Substitutions in a nanobody against an OmpR/PhoB-type domain

The target was a bacterial OmpR/PhoB-type domain-containing protein.

Target sequence: MNGLVIDKGRHRVTLHGLELQLTMTEFGILTLLAEKQGWVFSRQQIIDAVRGYDFLVTPRAVDVQIFGLRKKLGDFGTMIETVRGMGYRFKSQEEGNDSL

Starting nanobody, numbered sequentially along the chain: QVQLQESGGGLVQPGGSLRLSCAASGRISSNDSMSWFRQAPGKEREFVAVAYPGGGKPFYADSVQGRFTVSRDDAKNTVYLQMNSLKPEDTAVYYCAILNTINGITIILYWGQGTQVTVSA

All structures and changes in binding described here were computed, and none was measured.

Trial 1. With I102P and I105P in the binder's CDR3, predicted binding was much weaker than for the starting design, the initial reference. I102 had touched target Q37 and hydrogen-bonded to it through the backbone, while I105 had rested against target L4, F76 and F90. The variant could not be placed reliably. Proline restricts the backbone and lacks an amide hydrogen, so either substitution may have distorted the loop.

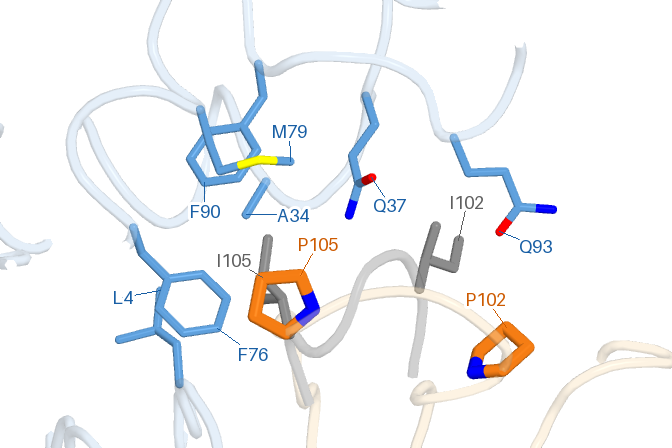
I105P and I102P, overlaid on the reference pose near target L4, Q37, F76 and F90, with old side chains gray, new ones orange and target residues blue. The close-ups each come from a single predicted structure, whose polar contacts are dashed; the text follows the consensus of the predictions, so the two can differ.

Trial 2. The CDR3 combination G104S, T106V and I107Y ranked worse. Y107 kept the isoleucine's contacts with target I6, K8, A34 and E35, adding T31 and a hydrogen bond to E35. V106 behaved like the threonine, but S104 lost the glycine's backbone hydrogen bond to target L4. That loss may have outweighed the tyrosine's gains.

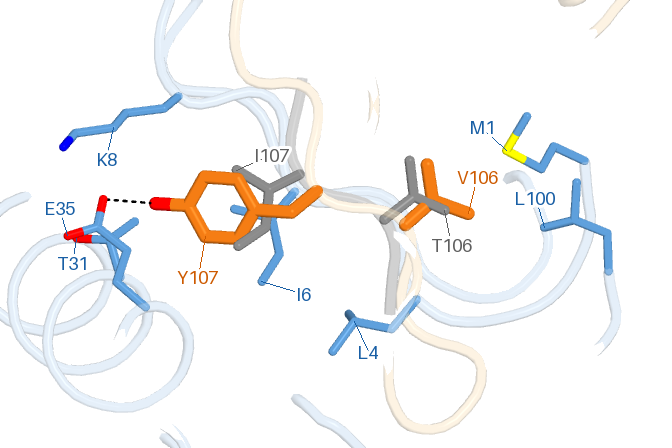
I107Y and T106V near target L4, I6, K8, T31 and E35.

Trial 3. T106V with I108L was expected to hurt binding. Both positions retained their backbone hydrogen bonds, 106 to target L4 and I6, and 108 to target I6 and K8, a pattern typical of paired β-strands. L108 still touched target D7 but no longer V5. Isoleucine, branched at its β-carbon, may suit this strand better than leucine.

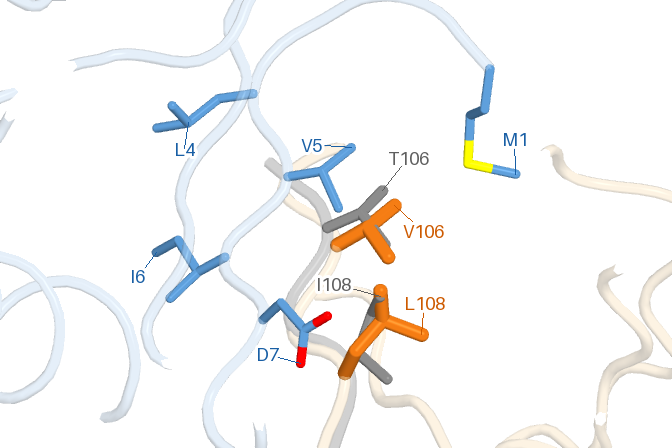
T106V and I108L beside target L4, V5, I6 and D7.

Trial 4. Introducing I102N, I105E and T106M made predicted binding far weaker. No dependable pose emerged. Placing a charged glutamate where I105 had met the hydrophobic target residues L4, F76 and F90 was a plausible cause, although the other substitutions could have contributed.

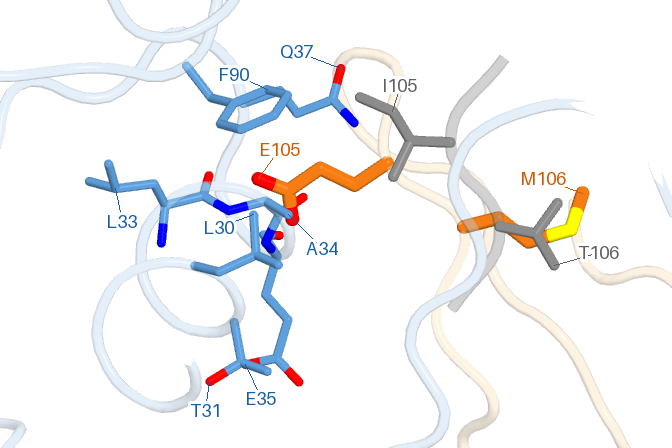
I105E and T106M, overlaid on the reference pose near target A34, E35, Q37 and F90.

Trial 5. The pair G104R and I105F ranked much worse. The binder's placement became uncertain. Both substitutions added bulk, one where glycine had bonded to the backbone of target L4 and the other within the adjoining hydrophobic patch, so crowding was a possible explanation.

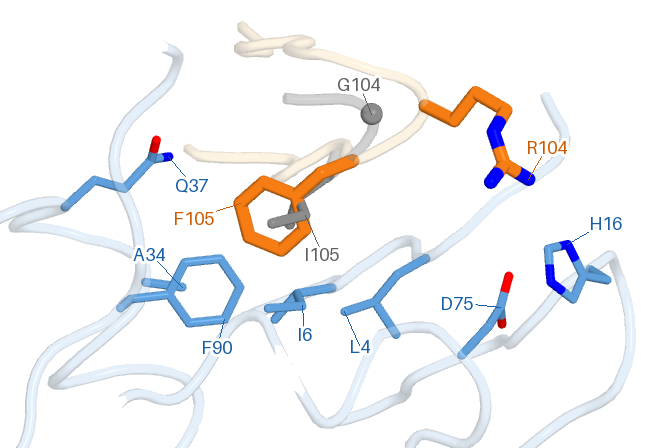
I105F and G104R near target L4, I6, D75 and F90.

Trial 6. I102T and I108S were expected to hurt considerably. The prediction yielded no trustworthy complex. Threonine could in principle keep the backbone bond to target Q37, whereas serine offered little to replace the packing of I108 on target V5 and D7.

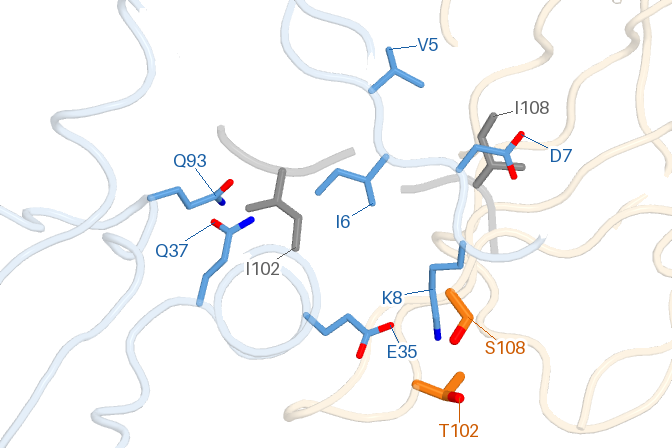
I108S and I102T, overlaid on the reference pose near target V5, D7 and Q37.

Trial 7. For L99S and I108R, both in CDR3, predicted binding was much weaker. Binder L99 had only grazed target M1, while I108 belonged to the paired strand. Arginine might have seemed a good partner for target D7, but the pose was too uncertain to support any salt bridge.

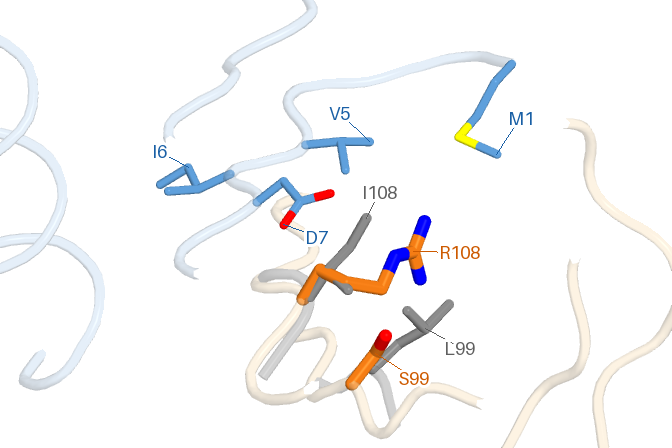
I108R and L99S near target M1, V5 and D7.

Trial 8. G104R together with T106V left predicted binding about unchanged. R104 exchanged the backbone bond to target L4 for packing on F76. V106 lost contact with target M1 but kept V5 and both backbone bonds. Tolerance of this pair cast suspicion on I105F in trial 5 and I108L in trial 3. It also suggested that losing the bond at 104 could be offset.

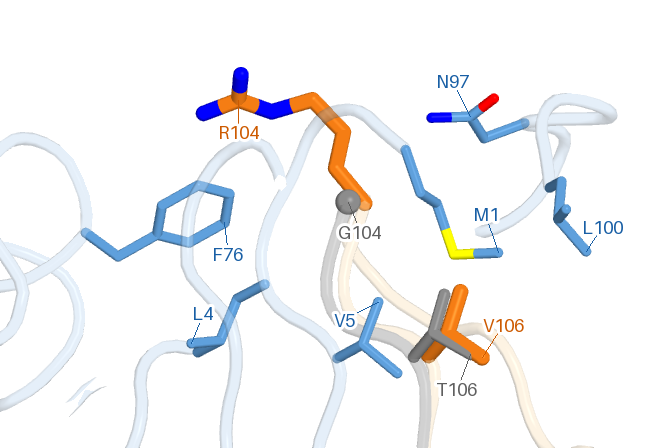
T106V and G104R near target M1, L4, V5 and F76.

Trial 9. The variant carrying I107Q and I108F ranked far worse. It had no well-defined position on the target. Glutamine put a polar group where I107 had met target I6 and A34, and phenylalanine put a rigid ring over V5 and D7. Either could have disturbed the strand pairing.

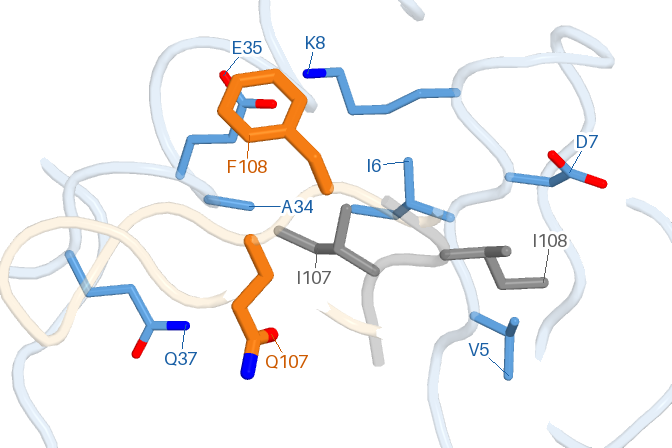
I107Q and I108F, overlaid on the reference pose near target V5, I6, D7 and A34.

Trial 10. G56R in CDR2, with T101I and I105V in CDR3, gave stronger predicted binding, and this design became the reference. V105 reached the same target residues as the isoleucine, L4, F76 and F90, with one carbon fewer. Positions 56 and 101 had no consistent target contact before or after, and binder N103 lost its hydrogen bond to target Q37. The contacts did not explain the gain, but valine evidently fitted the patch.

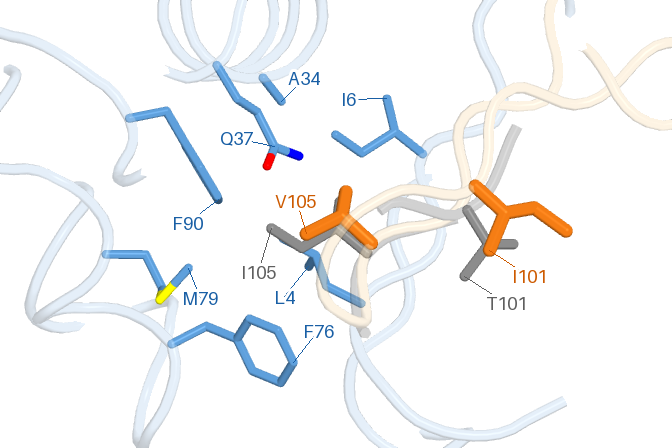
I105V and T101I, with target L4, F76, M79 and F90.

Trial 11. Adding S29P in CDR1 and I102L in CDR3 was expected to help, and both were carried into the new reference. Position 29 made no lasting contact with the target. L102 preserved the packing and backbone bond with target Q37, and binder N103 regained its own bond to Q37. A small adjustment of the loop may have been responsible, though neither substitution was tested alone.

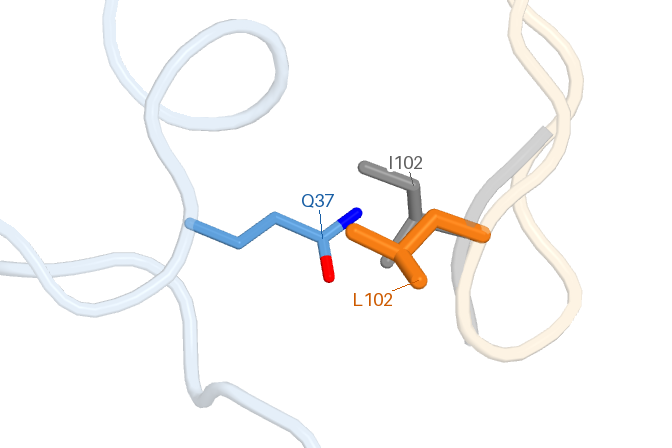
I102L beside target Q37.

Trial 12. N103F with I108L ranked much worse. L108 kept the isoleucine's contacts this time, while F103 lay against target M79 and Q93 but could not reproduce the asparagine's hydrogen bond to Q37. The pose shifted: binder L102 lost its bond to target Q37, binder N100 gained one, and I107 left target E35. The ring may have displaced the loop, but I108L had also accompanied an earlier decline.

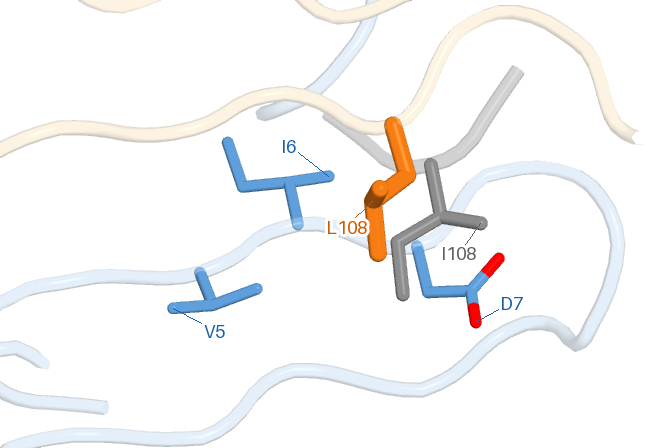
I108L beside target V5, I6 and D7.

Trial 13. Predicted binding with L102F, I108F and L109D was far weaker. No credible pose was obtained. Besides adding two rings to CDR3, the variant placed an aspartate where L109 had brushed target K8 and E35. Repulsion from E35 was possible, as was a poor fit of F108, which this variant shared with trial 9.

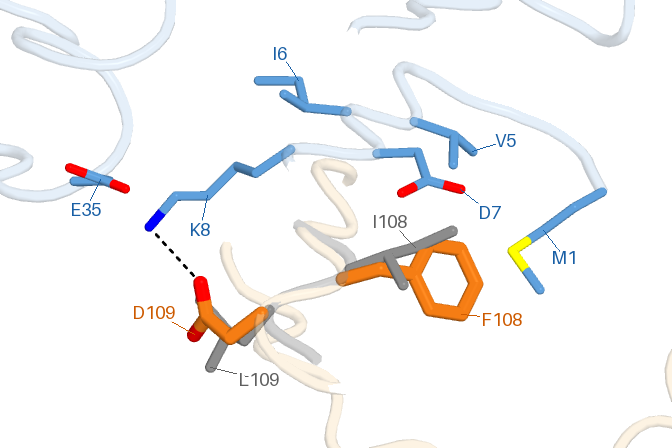
I108F and L109D near target V5, D7, K8 and E35.

Trial 14. I107F and I108M were expected to hurt substantially. M108 maintained the contacts of the isoleucine, but F107 lost target K8. Farther along the strand, binder V105 gained contact with target I6, and G104 lost its backbone bond to target L4. Replacing two β-branched residues may have subtly altered the strand's fit.

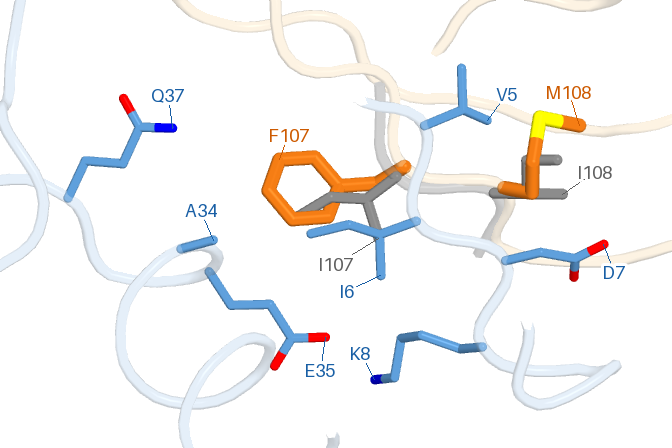
I108M and I107F near target V5, I6, K8 and E35.

Trial 15. The set L99T, L102F and G104V ranked far worse. Binder position 99 had no regular target contact in either form. F102 added packing on target Q93 but lost the backbone bond to Q37, and binder N103 lost its bond to Q37 too. V104 retained the bond to target L4 and added contacts with G3 and F76. The extra packing apparently did not compensate for the lost hydrogen bonds.

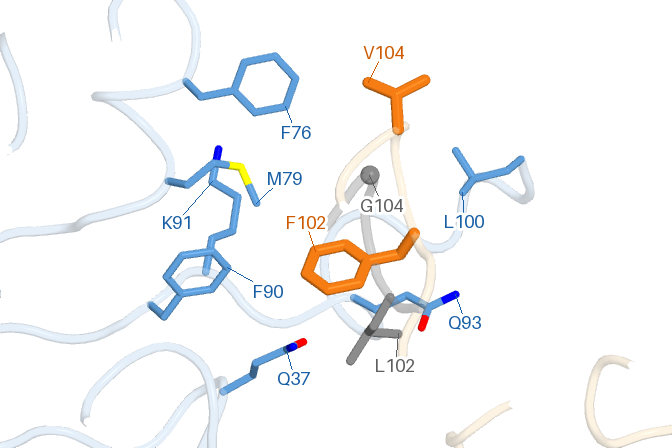
L102F and G104V near target Q37, F76 and Q93.

Trial 16. With N103Y, V105W and T106L, predicted binding was much weaker. The pose moved, and W105 left target L4 and F90 to lie against L15, H16, D75, F76 and M79. Y103 traded its bond to target Q37 for one to the S92 backbone. Backbone bonds from binder 102, 104 and 106 to target Q37, L4 and I6, respectively, disappeared, although framework R45 gained a salt bridge with target D7. Tryptophan was plausibly too large for the original patch.

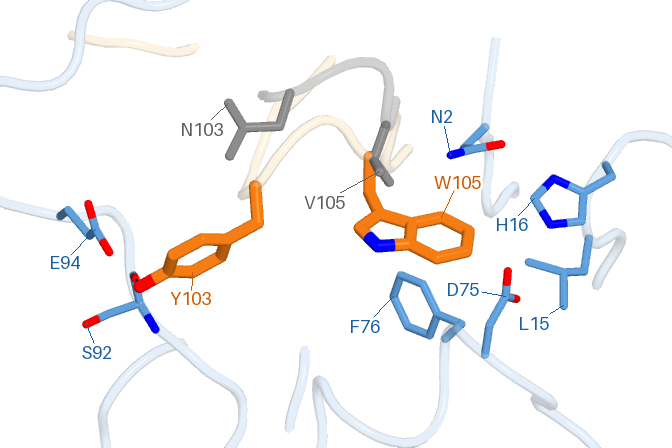
V105W and N103Y near target L15, H16, F76 and S92, with the reference binder overlaid on the new pose.

Trial 17. I107E plus I108L ranked much worse. The complex could not be modelled with confidence. Glutamate brought a negative charge to a site bordered by target I6, A34 and the acidic E35, a likely mismatch despite the nearby K8.

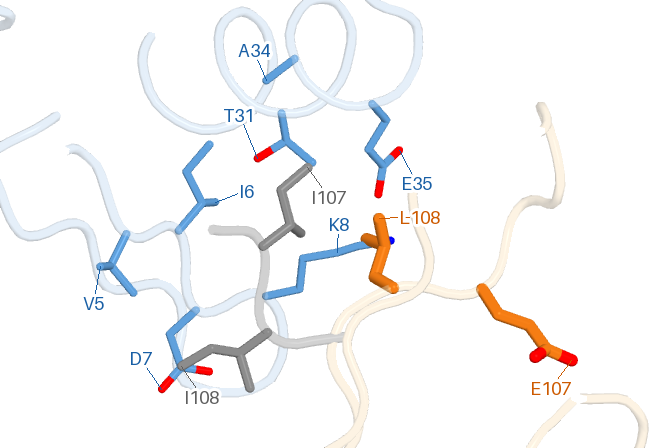
I108L and I107E, overlaid on the reference pose near target I6, K8, A34 and E35.

Trial 18. I28V in CDR1 and L102R in CDR3 produced stronger predicted binding, making this the reference. Position 28 formed no persistent target contact. R102 kept the backbone bond and packing with target Q37, and binder N103 gained a hydrogen bond to the backbone of target K91. Arginine formed no salt bridge, so its flexible chain may simply have suited the loop, and a contribution from I28V could not be excluded.

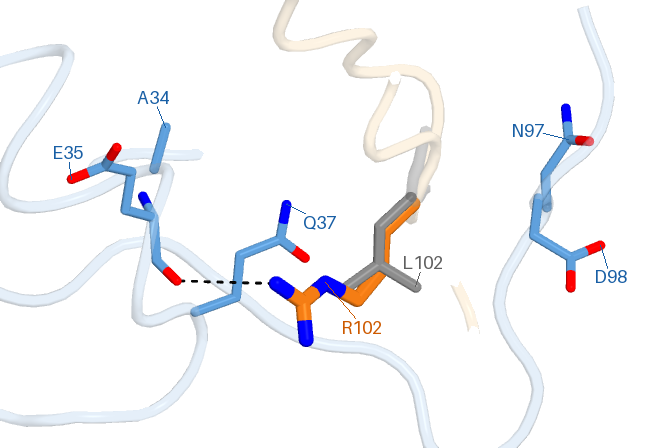
L102R near target E35, Q37, N97 and D98.

Trial 19. Y52F in CDR2 and L99Y in CDR3 were expected to hurt greatly. Binder Y52 had rested on target S99 and hydrogen-bonded to the backbone of target L100, and F52 did neither. Binder Y99 lost the leucine's slight contact with target L100, and framework F47 lost target M1. Removing the hydroxyl at 52 may have released the target's C-terminal tail, though the bulkier residue at 99 could also have interfered.

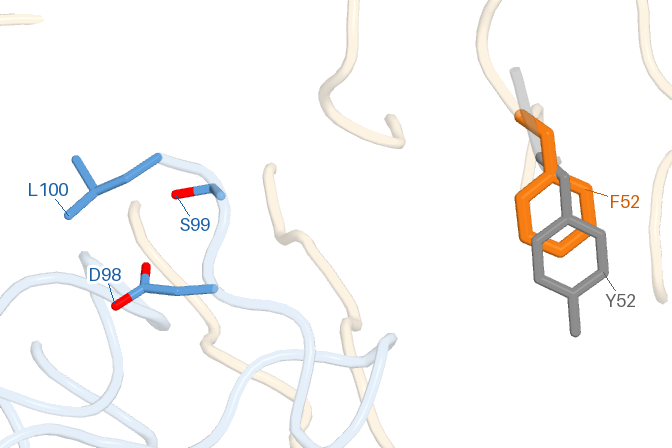
Y52F near target D98, S99 and L100.

The design from trial 18 was the best overall and ranked far better than the start, with a confidently predicted interface. It carried I28V, S29P, G56R, T101I, I102R and I105V.

Final sequence: QVQLQESGGGLVQPGGSLRLSCAASGRVPSNDSMSWFRQAPGKEREFVAVAYPGGRKPFYADSVQGRFTVSRDDAKNTVYLQMNSLKPEDTAVYYCAILNIRNGVTIILYWGQGTQVTVSA

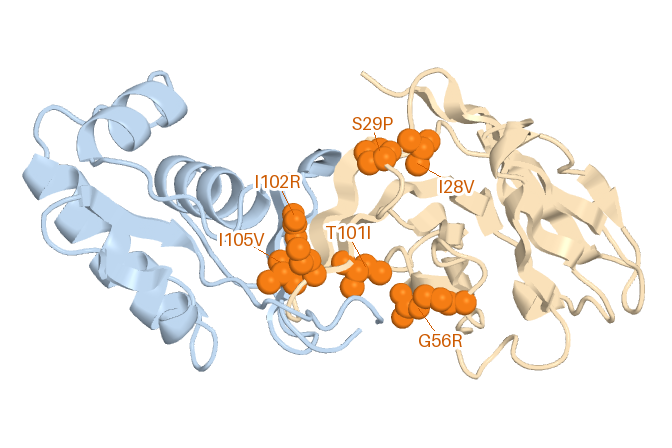
The final complex, with the target pale blue, the binder pale orange and side chains that differ from the start as orange spheres.

For this target, the predictions favor a CDR3 strand whose positions 104, 106 and 108 pair through the backbone with target L4, I6 and K8. They favor compact, β-branched side chains along it: valine or isoleucine at 105 against target L4, F76 and F90, threonine or valine at 106 over V5, and isoleucine at both 107 and 108. Glycine remained at 104, although arginine was tolerated alongside T106V. Position 102 should preserve its backbone bond to target Q37, as isoleucine, leucine and arginine did, and asparagine at 103 supplies hydrogen bonding beside it.

The final model also favors holding the target's tail. Binder Y52 bonded to the backbone of target L100, while R56 formed a salt bridge with target D98 and I101 lay against target residues 98 to 100, contacts that those two substitutions had not shown when introduced. Framework W111 bonded to target D7, and F47 touched target M1 and L100.

The predictions argue against proline at 102 or 105, aromatic rings at 102, 103, 105, 107 or 108, charge at 105, 107 or 108, and removal of the Y52 hydroxyl. Every trial combined substitutions, so these preferences remain inferences rather than isolated effects.